Mutating a minibinder against a Bacillota ADP-ribose-binding protein

The target was an ADP-ribose-binding protein from Bacillota, with the sequence: MFLPLGAIEAILKANEEVKKKQAGAGRIVFAKGDITQFKADAIVNAANESLRPGGGVCGAIHAAAGPELAEACAKLGGCRTGEAVITDAYNLPHKKVIHAVGPVYHGTDEDRTLLAEAYRNSLNLARDNKLKSVVFPAISTGIFGYPKEEAAKIAFGACAQWIRENQSYGMTVIMCAYDQETFDIYQKFIPKKKN

The starting minibinder had the sequence: SEEEELKELVLAYFQRMAELLEEAKKKNKNILGPFVLRDLEGNASLLVSYKKKGKLEDILIEYNPEGPPVEPEEAAKRLIKYINE

In silico complex, binder last:
Amino acid sequence: MFLPLGAIEAILKANEEVKKKQAGAGRIVFAKGDITQFKADAIVNAANESLRPGGGVCGAIHAAAGPELAEACAKLGGCRTGEAVITDAYNLPHKKVIHAVGPVYHGTDEDRTLLAEAYRNSLNLARDNKLKSVVFPAISTGIFGYPKEEAAKIAFGACAQWIRENQSYGMTVIMCAYDQETFDIYQKFIPKKKN
Amino acid sequence: SEEEELKELVLAYFQRMAELLEEAKKKNKNILGPFVLRDLEGNASLLVSYKKKGKLEDILIEYNPEGPPVEPEEAAKRLIKYINE
Repeated sequence: MFLPLGAIEAILKANEEVKKKQAGAGRIVFAKGDITQFKADAIVNAANESLRPGGGVCGAIHAAAGPELAEACAKLGGCRTGEAVITDAYNLPHKKVIHAVGPVYHGTDEDRTLLAEAYRNSLNLARDNKLKSVVFPAISTGIFGYPKEEAAKIAFGACAQWIRENQSYGMTVIMCAYDQETFDIYQKFIPKKKN
Repeated sequence: SEEEELKELVLAYFQRMAELLEEAKKKNKNILGPFVLRDLEGNASLLVSYKKKGKLEDILIEYNPEGPPVEPEEAAKRLIKYINE
């Protein structure tokens, strides 16, 4: 399979021109890969209420950031479900870490509300700290048990609504899938046209 | 539609490039990660983070209808060569 691509140096020059001329329109993109290596102004940690290092994405973020992240989190004294707090990123390539606490899944309307709030509050923190891009994991879908399809609908819906409410800010939202199953779920949010 | 078919071909192309770059990353510490990106219009791109001469850099590769056609294996090879220069 062949695709037309530019020469690498031309691509890099075009990349720099886009950065200089970036419009203020908000957008959502999704990606597959290691969230700790995706450069964005903010990386979102799928945190627990104690803000202590956990497994999964939380563990990977703490490992990549180094021990100072856990020390900073300990000084914050916790974070309620649905809320988010912000810290420096330490050894991560990001400007900030946003620690967002999604619900443990119980199948309730409150869980839906709390998950949406975790995304919304993260974006509010990013905007209030003048951050222009935010990369999210699939909050609550690991040990917290939120079904992946349902969580994705809430995540994309909350982020899309936030963008509509903050049209002039120009936030870039990256939904980062850790595996192919999640990436395929995210692809379902691309509108399909009939042939 | 022809447009939707092209978008899926672009996605598959960048997924193949990402597979090759992930394999190369096992033996090349300057490759930090490929990321296959897709927007809500279905347009795929490939973001690659790498180190070059000790500096952290990235490159966003997009479909370019005015560019020369190239296979994903050759495209990945060219990028790896560039990173290592």

Every structure and every effect on binding described here came from computation, not experiment.

The first variant was G42S+L79D. Binder Gly42, in the second strand, grazed target Ile190, while Leu79, in the second helix, packed against target Ile8. Following these mutations, the binder was predicted to bind far less tightly than the incumbent, the best design so far. No reliable complex emerged. Placing a charge against an aliphatic side chain was a plausible cause, although the serine could also have contributed.

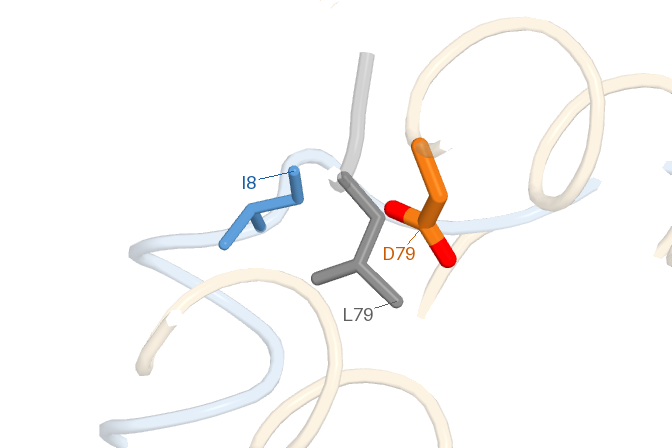
L79D near target Ile8, laid onto the earlier design's pose, with the old side chain gray, the new one orange and target residues blue. Throughout, dashed lines are the polar contacts of just the one model drawn; only those that persist from model to model count as bonds in the text.

In E4S+E41V, binder Glu4 of the first helix had only brushed target Lys193, and Glu41, in a loop, had brushed target Ile190. Predicted affinity was greatly diminished versus the incumbent, and the binder could not be placed with confidence. The loss of such marginal contacts did not explain so large an effect.

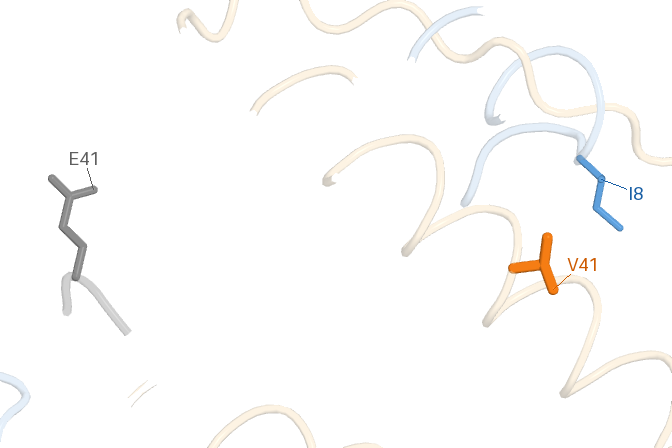
E41V laid onto the earlier design's pose, with target Ile8.

Next came R38Y+V70I. Binder Arg38, in the first strand, made a backbone hydrogen bond with target Phe30, packed on Phe30 and Ile190, and hydrogen-bonded to Gln187. Binder Val70, in the fourth strand, paired with the backbone of target Leu3 and touched Leu5. The mutations greatly weakened modelled binding and left no dependable pose. Both altered sites of backbone pairing, where a change of shape might have been hard to accommodate.

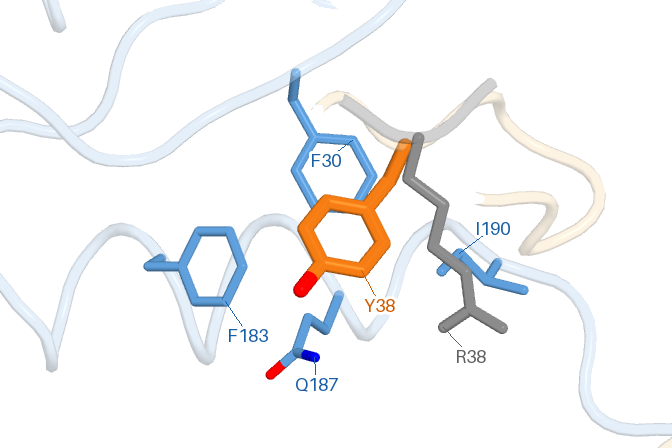
R38Y with target Phe30, Phe183, Gln187 and Ile190.

F35R+V36D changed neighbors in the binder's first strand. Phe35 lay against target Gly33, Asp34, Gln37 and Phe38, and Val36 shared a backbone hydrogen bond with target Lys32. With these mutations, much looser binding was expected, and again no convincing complex formed. Probably the aromatic packing was missed, or aspartate, a poor strand former, disturbed the pairing.

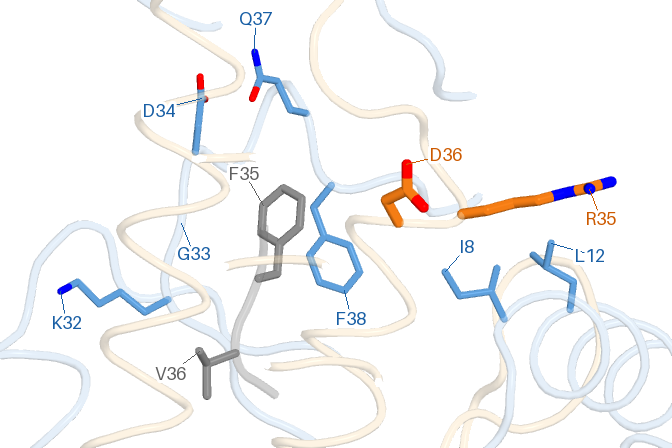
F35R+V36D laid onto the earlier design's pose, with target residues including Lys32, Gly33, Asp34, Gln37 and Phe38.

P72V+L79I lay in the binder's second helix, where Pro72 skimmed target Met1 and Leu79 rested on target Ile8. Computed affinity fell below the incumbent's. Val72, having the amide hydrogen that proline lacks, made a backbone hydrogen bond with target Met1. However, Ile79 only grazed target Leu12, and binder Tyr82 lost target Ile8. The reduced cover on Ile8 may have outweighed the new bond.

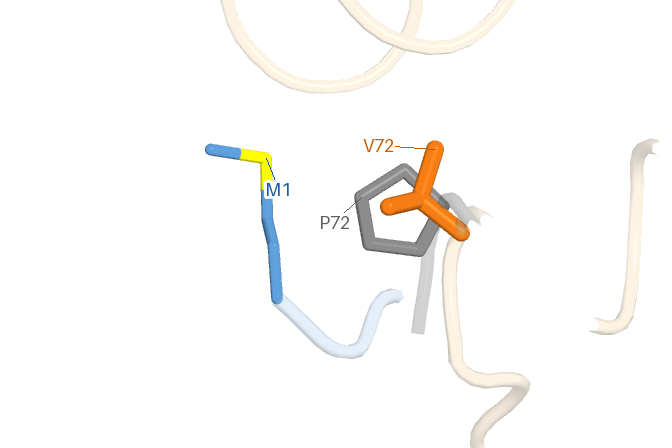
P72V with target Met1.

In Q15F+L32F, binder Gln15 of the first helix had been in light contact with target Gln180 and Phe183, and Leu32 of the first strand with target Gln37. The pair had essentially no effect on predicted binding, and the incumbent stayed. Phe15 packed on target Phe183 and Phe32 on target Gln37, while binder Ile61 lost target Ile11. Gains at the rim may have been offset by that loss.

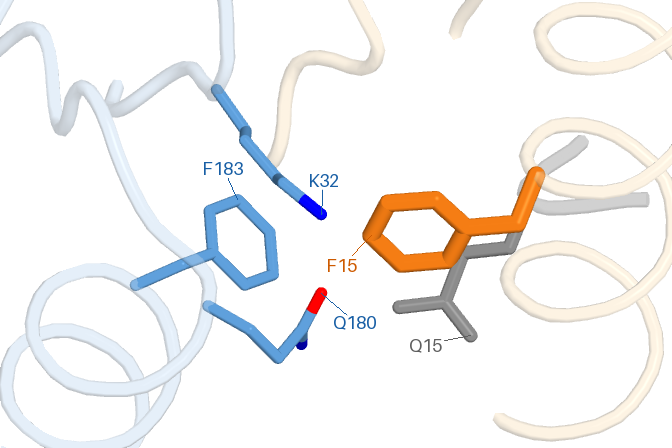
Q15F with target Lys32, Gln180 and Phe183.

A12M+L60S replaced binder Ala12, in the first helix at the fringe of target Met1, and Leu60, whose backbone in the third strand hydrogen-bonded to target Asn15. The variant was predicted to bind about as tightly as the incumbent and was not adopted. Met12 found no lasting partner, and Ser60 kept the hydrogen bond, suggesting that position 60 contributed mainly through its backbone.

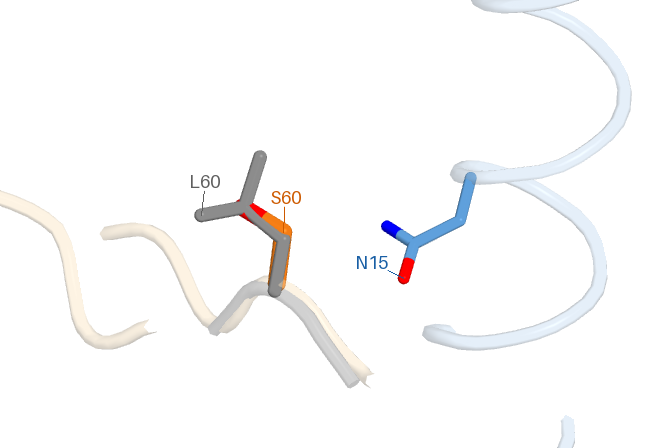
L60S with target Asn15.

L40M+P68E followed. Binder Leu40 reached from a loop to target Ile28, Phe30, Phe156 and Phe189, and Pro68, in the fourth strand, paired with the backbone of target Leu5. Predicted affinity improved, and this variant became the incumbent. Met40 kept the hydrophobic contacts and added target Pro191, while Glu68 preserved the pairing. Binder Phe14 also gained target Leu3. Methionine's flexible reach may have suited the pocket, though its contribution was not tested alone.

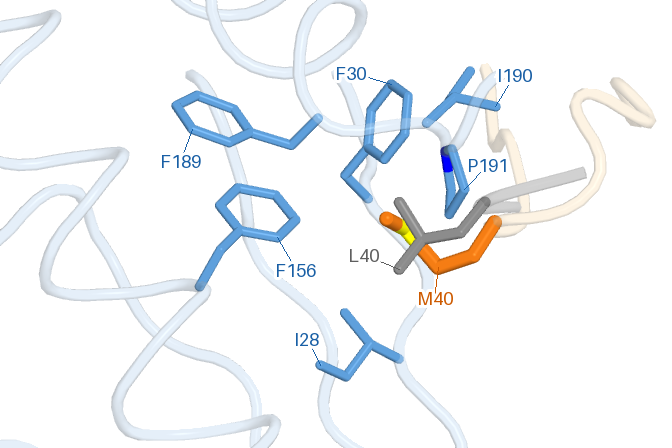
L40M with target Ile28, Phe30, Phe156, Phe189, Ile190 and Pro191.

L32F+D58Y changed binder Leu32, at the edge of target Gln37, and Asp58, which formed a salt bridge from the third strand to target Lys19. The combination weakened computed binding. Phe32 packed on target Gln37, and Tyr58 hydrogen-bonded to the Gln37 backbone and touched target Lys39. The salt bridge disappeared, as did contacts of binder Tyr13 and Phe14 with target Phe2 and Leu3. Since L32F had appeared in a neutral variant, D58Y was the likelier cause.

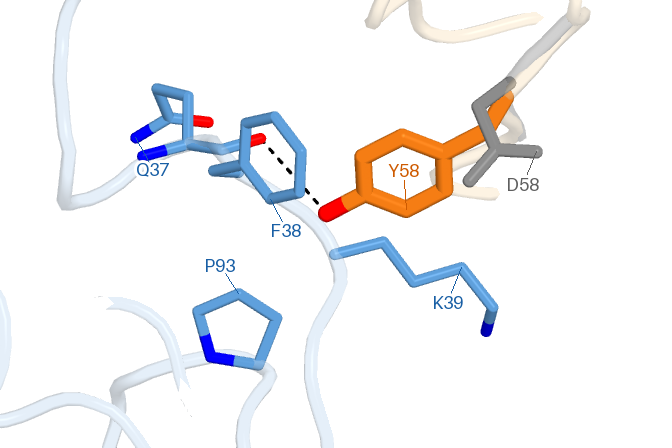
D58Y with target Gln37, Phe38, Lys39 and Pro93, the old binder laid onto the new pose.

In D39Y+Y82W, binder Asp39 of the first strand had skirted target Ile28, Val29, Phe30 and Ile190, and Tyr82 of the second helix had covered target Ile8 and Leu12. Following these mutations, far weaker binding was predicted, with no trustworthy pose. Both added bulk, so crowding at either site was a possible explanation.

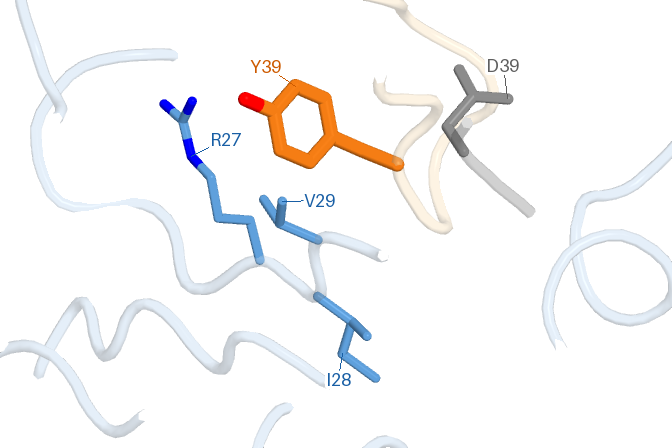
D39Y with target Arg27, Ile28 and Val29.

E3P+I59F replaced binder Glu3, salt-bridged from the first helix to target Lys193, and Ile59, packed from the third strand against target Ile11 and Leu12. Modelled affinity was diminished versus the incumbent. Pro3 made no stable contact. Phe59 additionally reached target Ile8, but binder Asp58 lost target Lys19 and binder Ile61 lost target Ile11. The larger ring may have displaced its strand neighbors, compounding the loss of the Glu3 salt bridge.

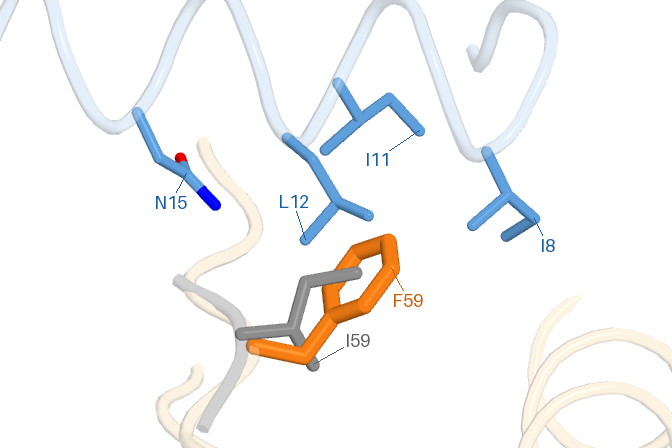
I59F with target Ile8, Ile11, Leu12 and Asn15.

L47Y+N64H involved binder Leu47, which met target Phe38 from the second strand, and Asn64, a loop residue that paired with the backbone of target Pro4 and touched Leu5. The mutations severely weakened predicted binding. Tyr47 still met target Phe38, but His64 disengaged and the pose shifted, with the binder's first helix losing contacts to target Phe2, Leu3 and Phe183. The histidine ring may have fitted poorly in the loop, or the tyrosine may have pushed the binder aside.

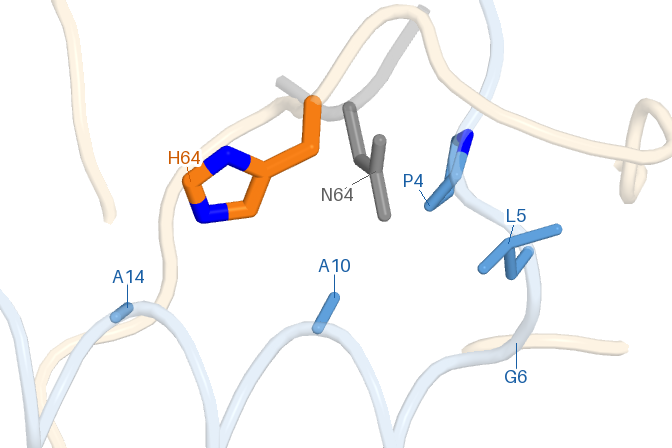
N64H with target Pro4, Leu5, Gly6, Ala10 and Ala14.

In V10I+S49R, binder Val10 of the first helix had packed on target Leu3, and Ser49 of the second strand had hydrogen-bonded to the backbone of target Gln37. This variant was expected to bind more tightly and became the incumbent. Arg49 lay against target Gln37, whereas Ile10 had no consistent contact in this model. Binder Gln15 gained a hydrogen bond to target Gln180 and Val36 packed on target Phe183, although Met40 lost target Phe189. The benefit may have come from a small resettling of the interface.

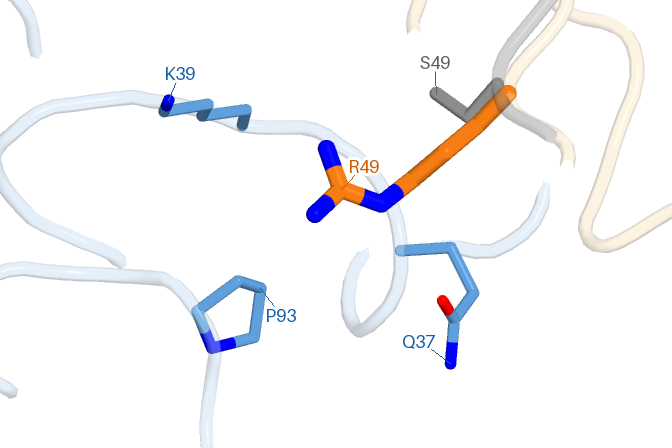
S49R with target Gln37, Lys39 and Pro93.

L32V+R38Y changed binder Leu32, now packed on target Gln37, and Arg38, which hydrogen-bonded to target Gln187 and the Phe30 backbone and touched Ile190. Predicted affinity declined. Val32 kept its contact, and Tyr38 retained the backbone pairing and packed on target Phe30, Phe183, Gln187 and Ile190. The hydrogen bond to Gln187 vanished, however, as did that from binder Gln15 to target Gln180. Both variants containing R38Y had fared worse, suggesting that aromatic packing did not replace arginine's polar contact.

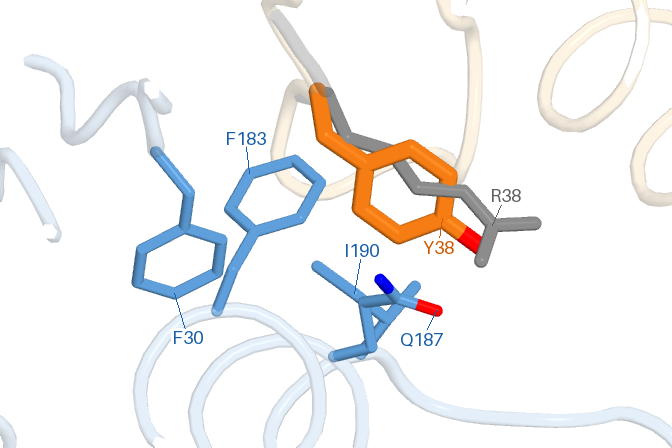
R38Y with target Phe30, Phe183, Gln187 and Ile190.

L47K+N64D altered binder Leu47, still against target Phe38, and Asn64, by now only grazing target Pro4. The mutations improved computed binding and were carried forward. Lys47 packed on target Phe38, presumably through its methylene groups. Asp64 restored the backbone hydrogen bond with target Pro4 and the contact with Leu5, and binder Leu79 regained target Ile8. Compared with L47Y+N64H, the result suggested that a flexible chain at 47, a compact one at 64, or both, fitted better than rings.

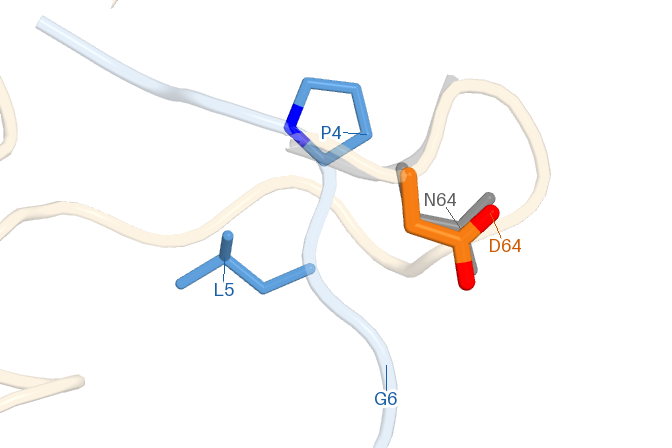
N64D with target Pro4, Leu5 and Gly6.

In E3D+L37K, binder Glu3 had retained only a glancing contact with target Lys193, whereas Leu37 of the first strand had nestled against target Val29, Ala31 and Phe38. Much looser binding was predicted, and no credible complex was found. Burying a charge in that nonpolar patch seemed a likelier cause than shortening a peripheral acid.

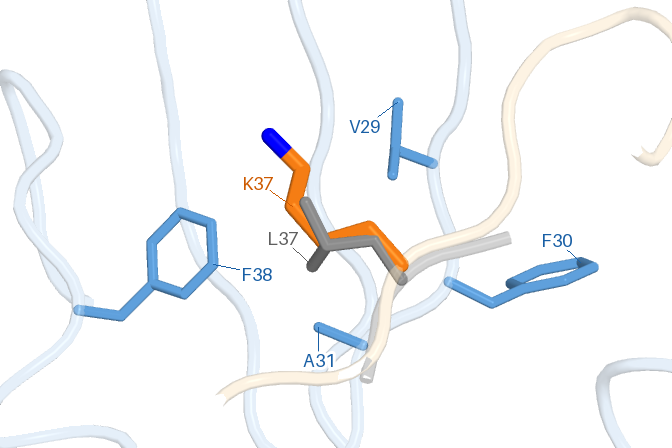
L37K laid onto the earlier design's pose, with target Val29, Phe30, Ala31 and Phe38.

P69Y+R78W replaced binder Pro69, which rested on target Phe2 from the fourth strand, and Arg78, in the second helix just touching target Ile8. Expected affinity dropped below the incumbent's. Tyr69 kept target Phe2 and Trp78 reached target Leu5, but binder Ile10 and Phe14 lost target Leu3, and Tyr13 lost Leu5. The added rings may have drawn the target's N-terminal segment away from the first helix.

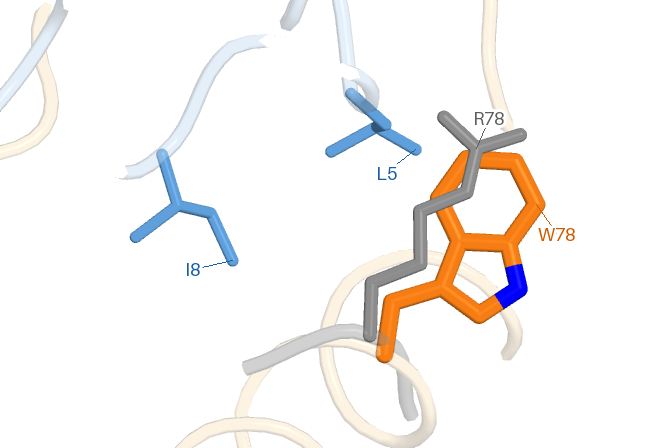
R78W with target Leu5 and Ile8.

The best design was therefore the L47K+N64D variant, carrying V10I+L40M+L47K+S49R+N64D+P68E in all. It was predicted to bind far better than the starting design, through a confidently modelled interface. Its sequence was: SEEEELKELILAYFQRMAELLEEAKKKNKNILGPFVLRDMEGNASLKVRYKKKGKLEDILIEYDPEGEPVEPEEAAKRLIKYINE

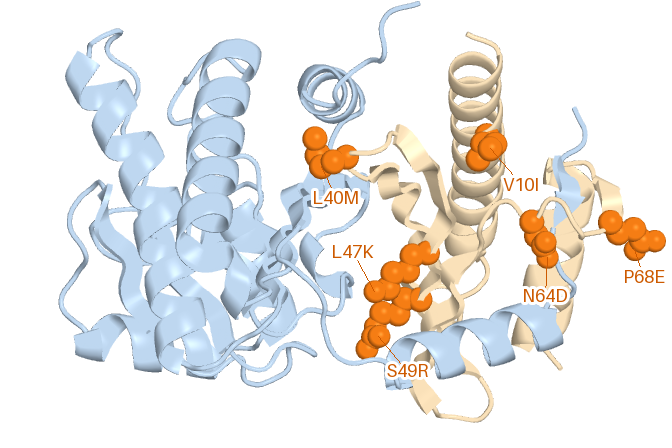
The final complex, with the target pale blue, the binder pale orange and side chains differing from the start as orange spheres.

The predictions favored a binder that paired backbones with two stretches of the target and covered the nonpolar surfaces beside them. Binder positions 36 and 38 paired with target Lys32 and Phe30. Around them, the preferred side chains were an aromatic at 35 and leucine at 37 against target Phe38, a strand-forming valine at 36, arginine at 38 for target Gln187, and methionine at 40 against target Ile28, Phe30 and Phe156. Long, flexible lysine and arginine suited positions 47 and 49, beside target Phe38 and Gln37.

Binder positions 64, 68 and 70 paired with target Pro4, Leu5 and Leu3, with compact aspartate fitting at 64. That segment was enclosed by hydrophobic and aromatic residues at binder positions 10, 13, 14 and 63, while Ile59, Ile61, Leu79 and Tyr82 together covered target Ile8, Ile11 and Leu12. Positions 12 and 60 appeared tolerant.

The predictions disfavored variants that put charges at 35, 36, 37 or 79, gave up the polar contacts at 38 or 58, or added bulky rings in tight surroundings, often gaining a local contact while losing others. Because every mutation was tested with a partner, these preferences for individual positions remained inferences.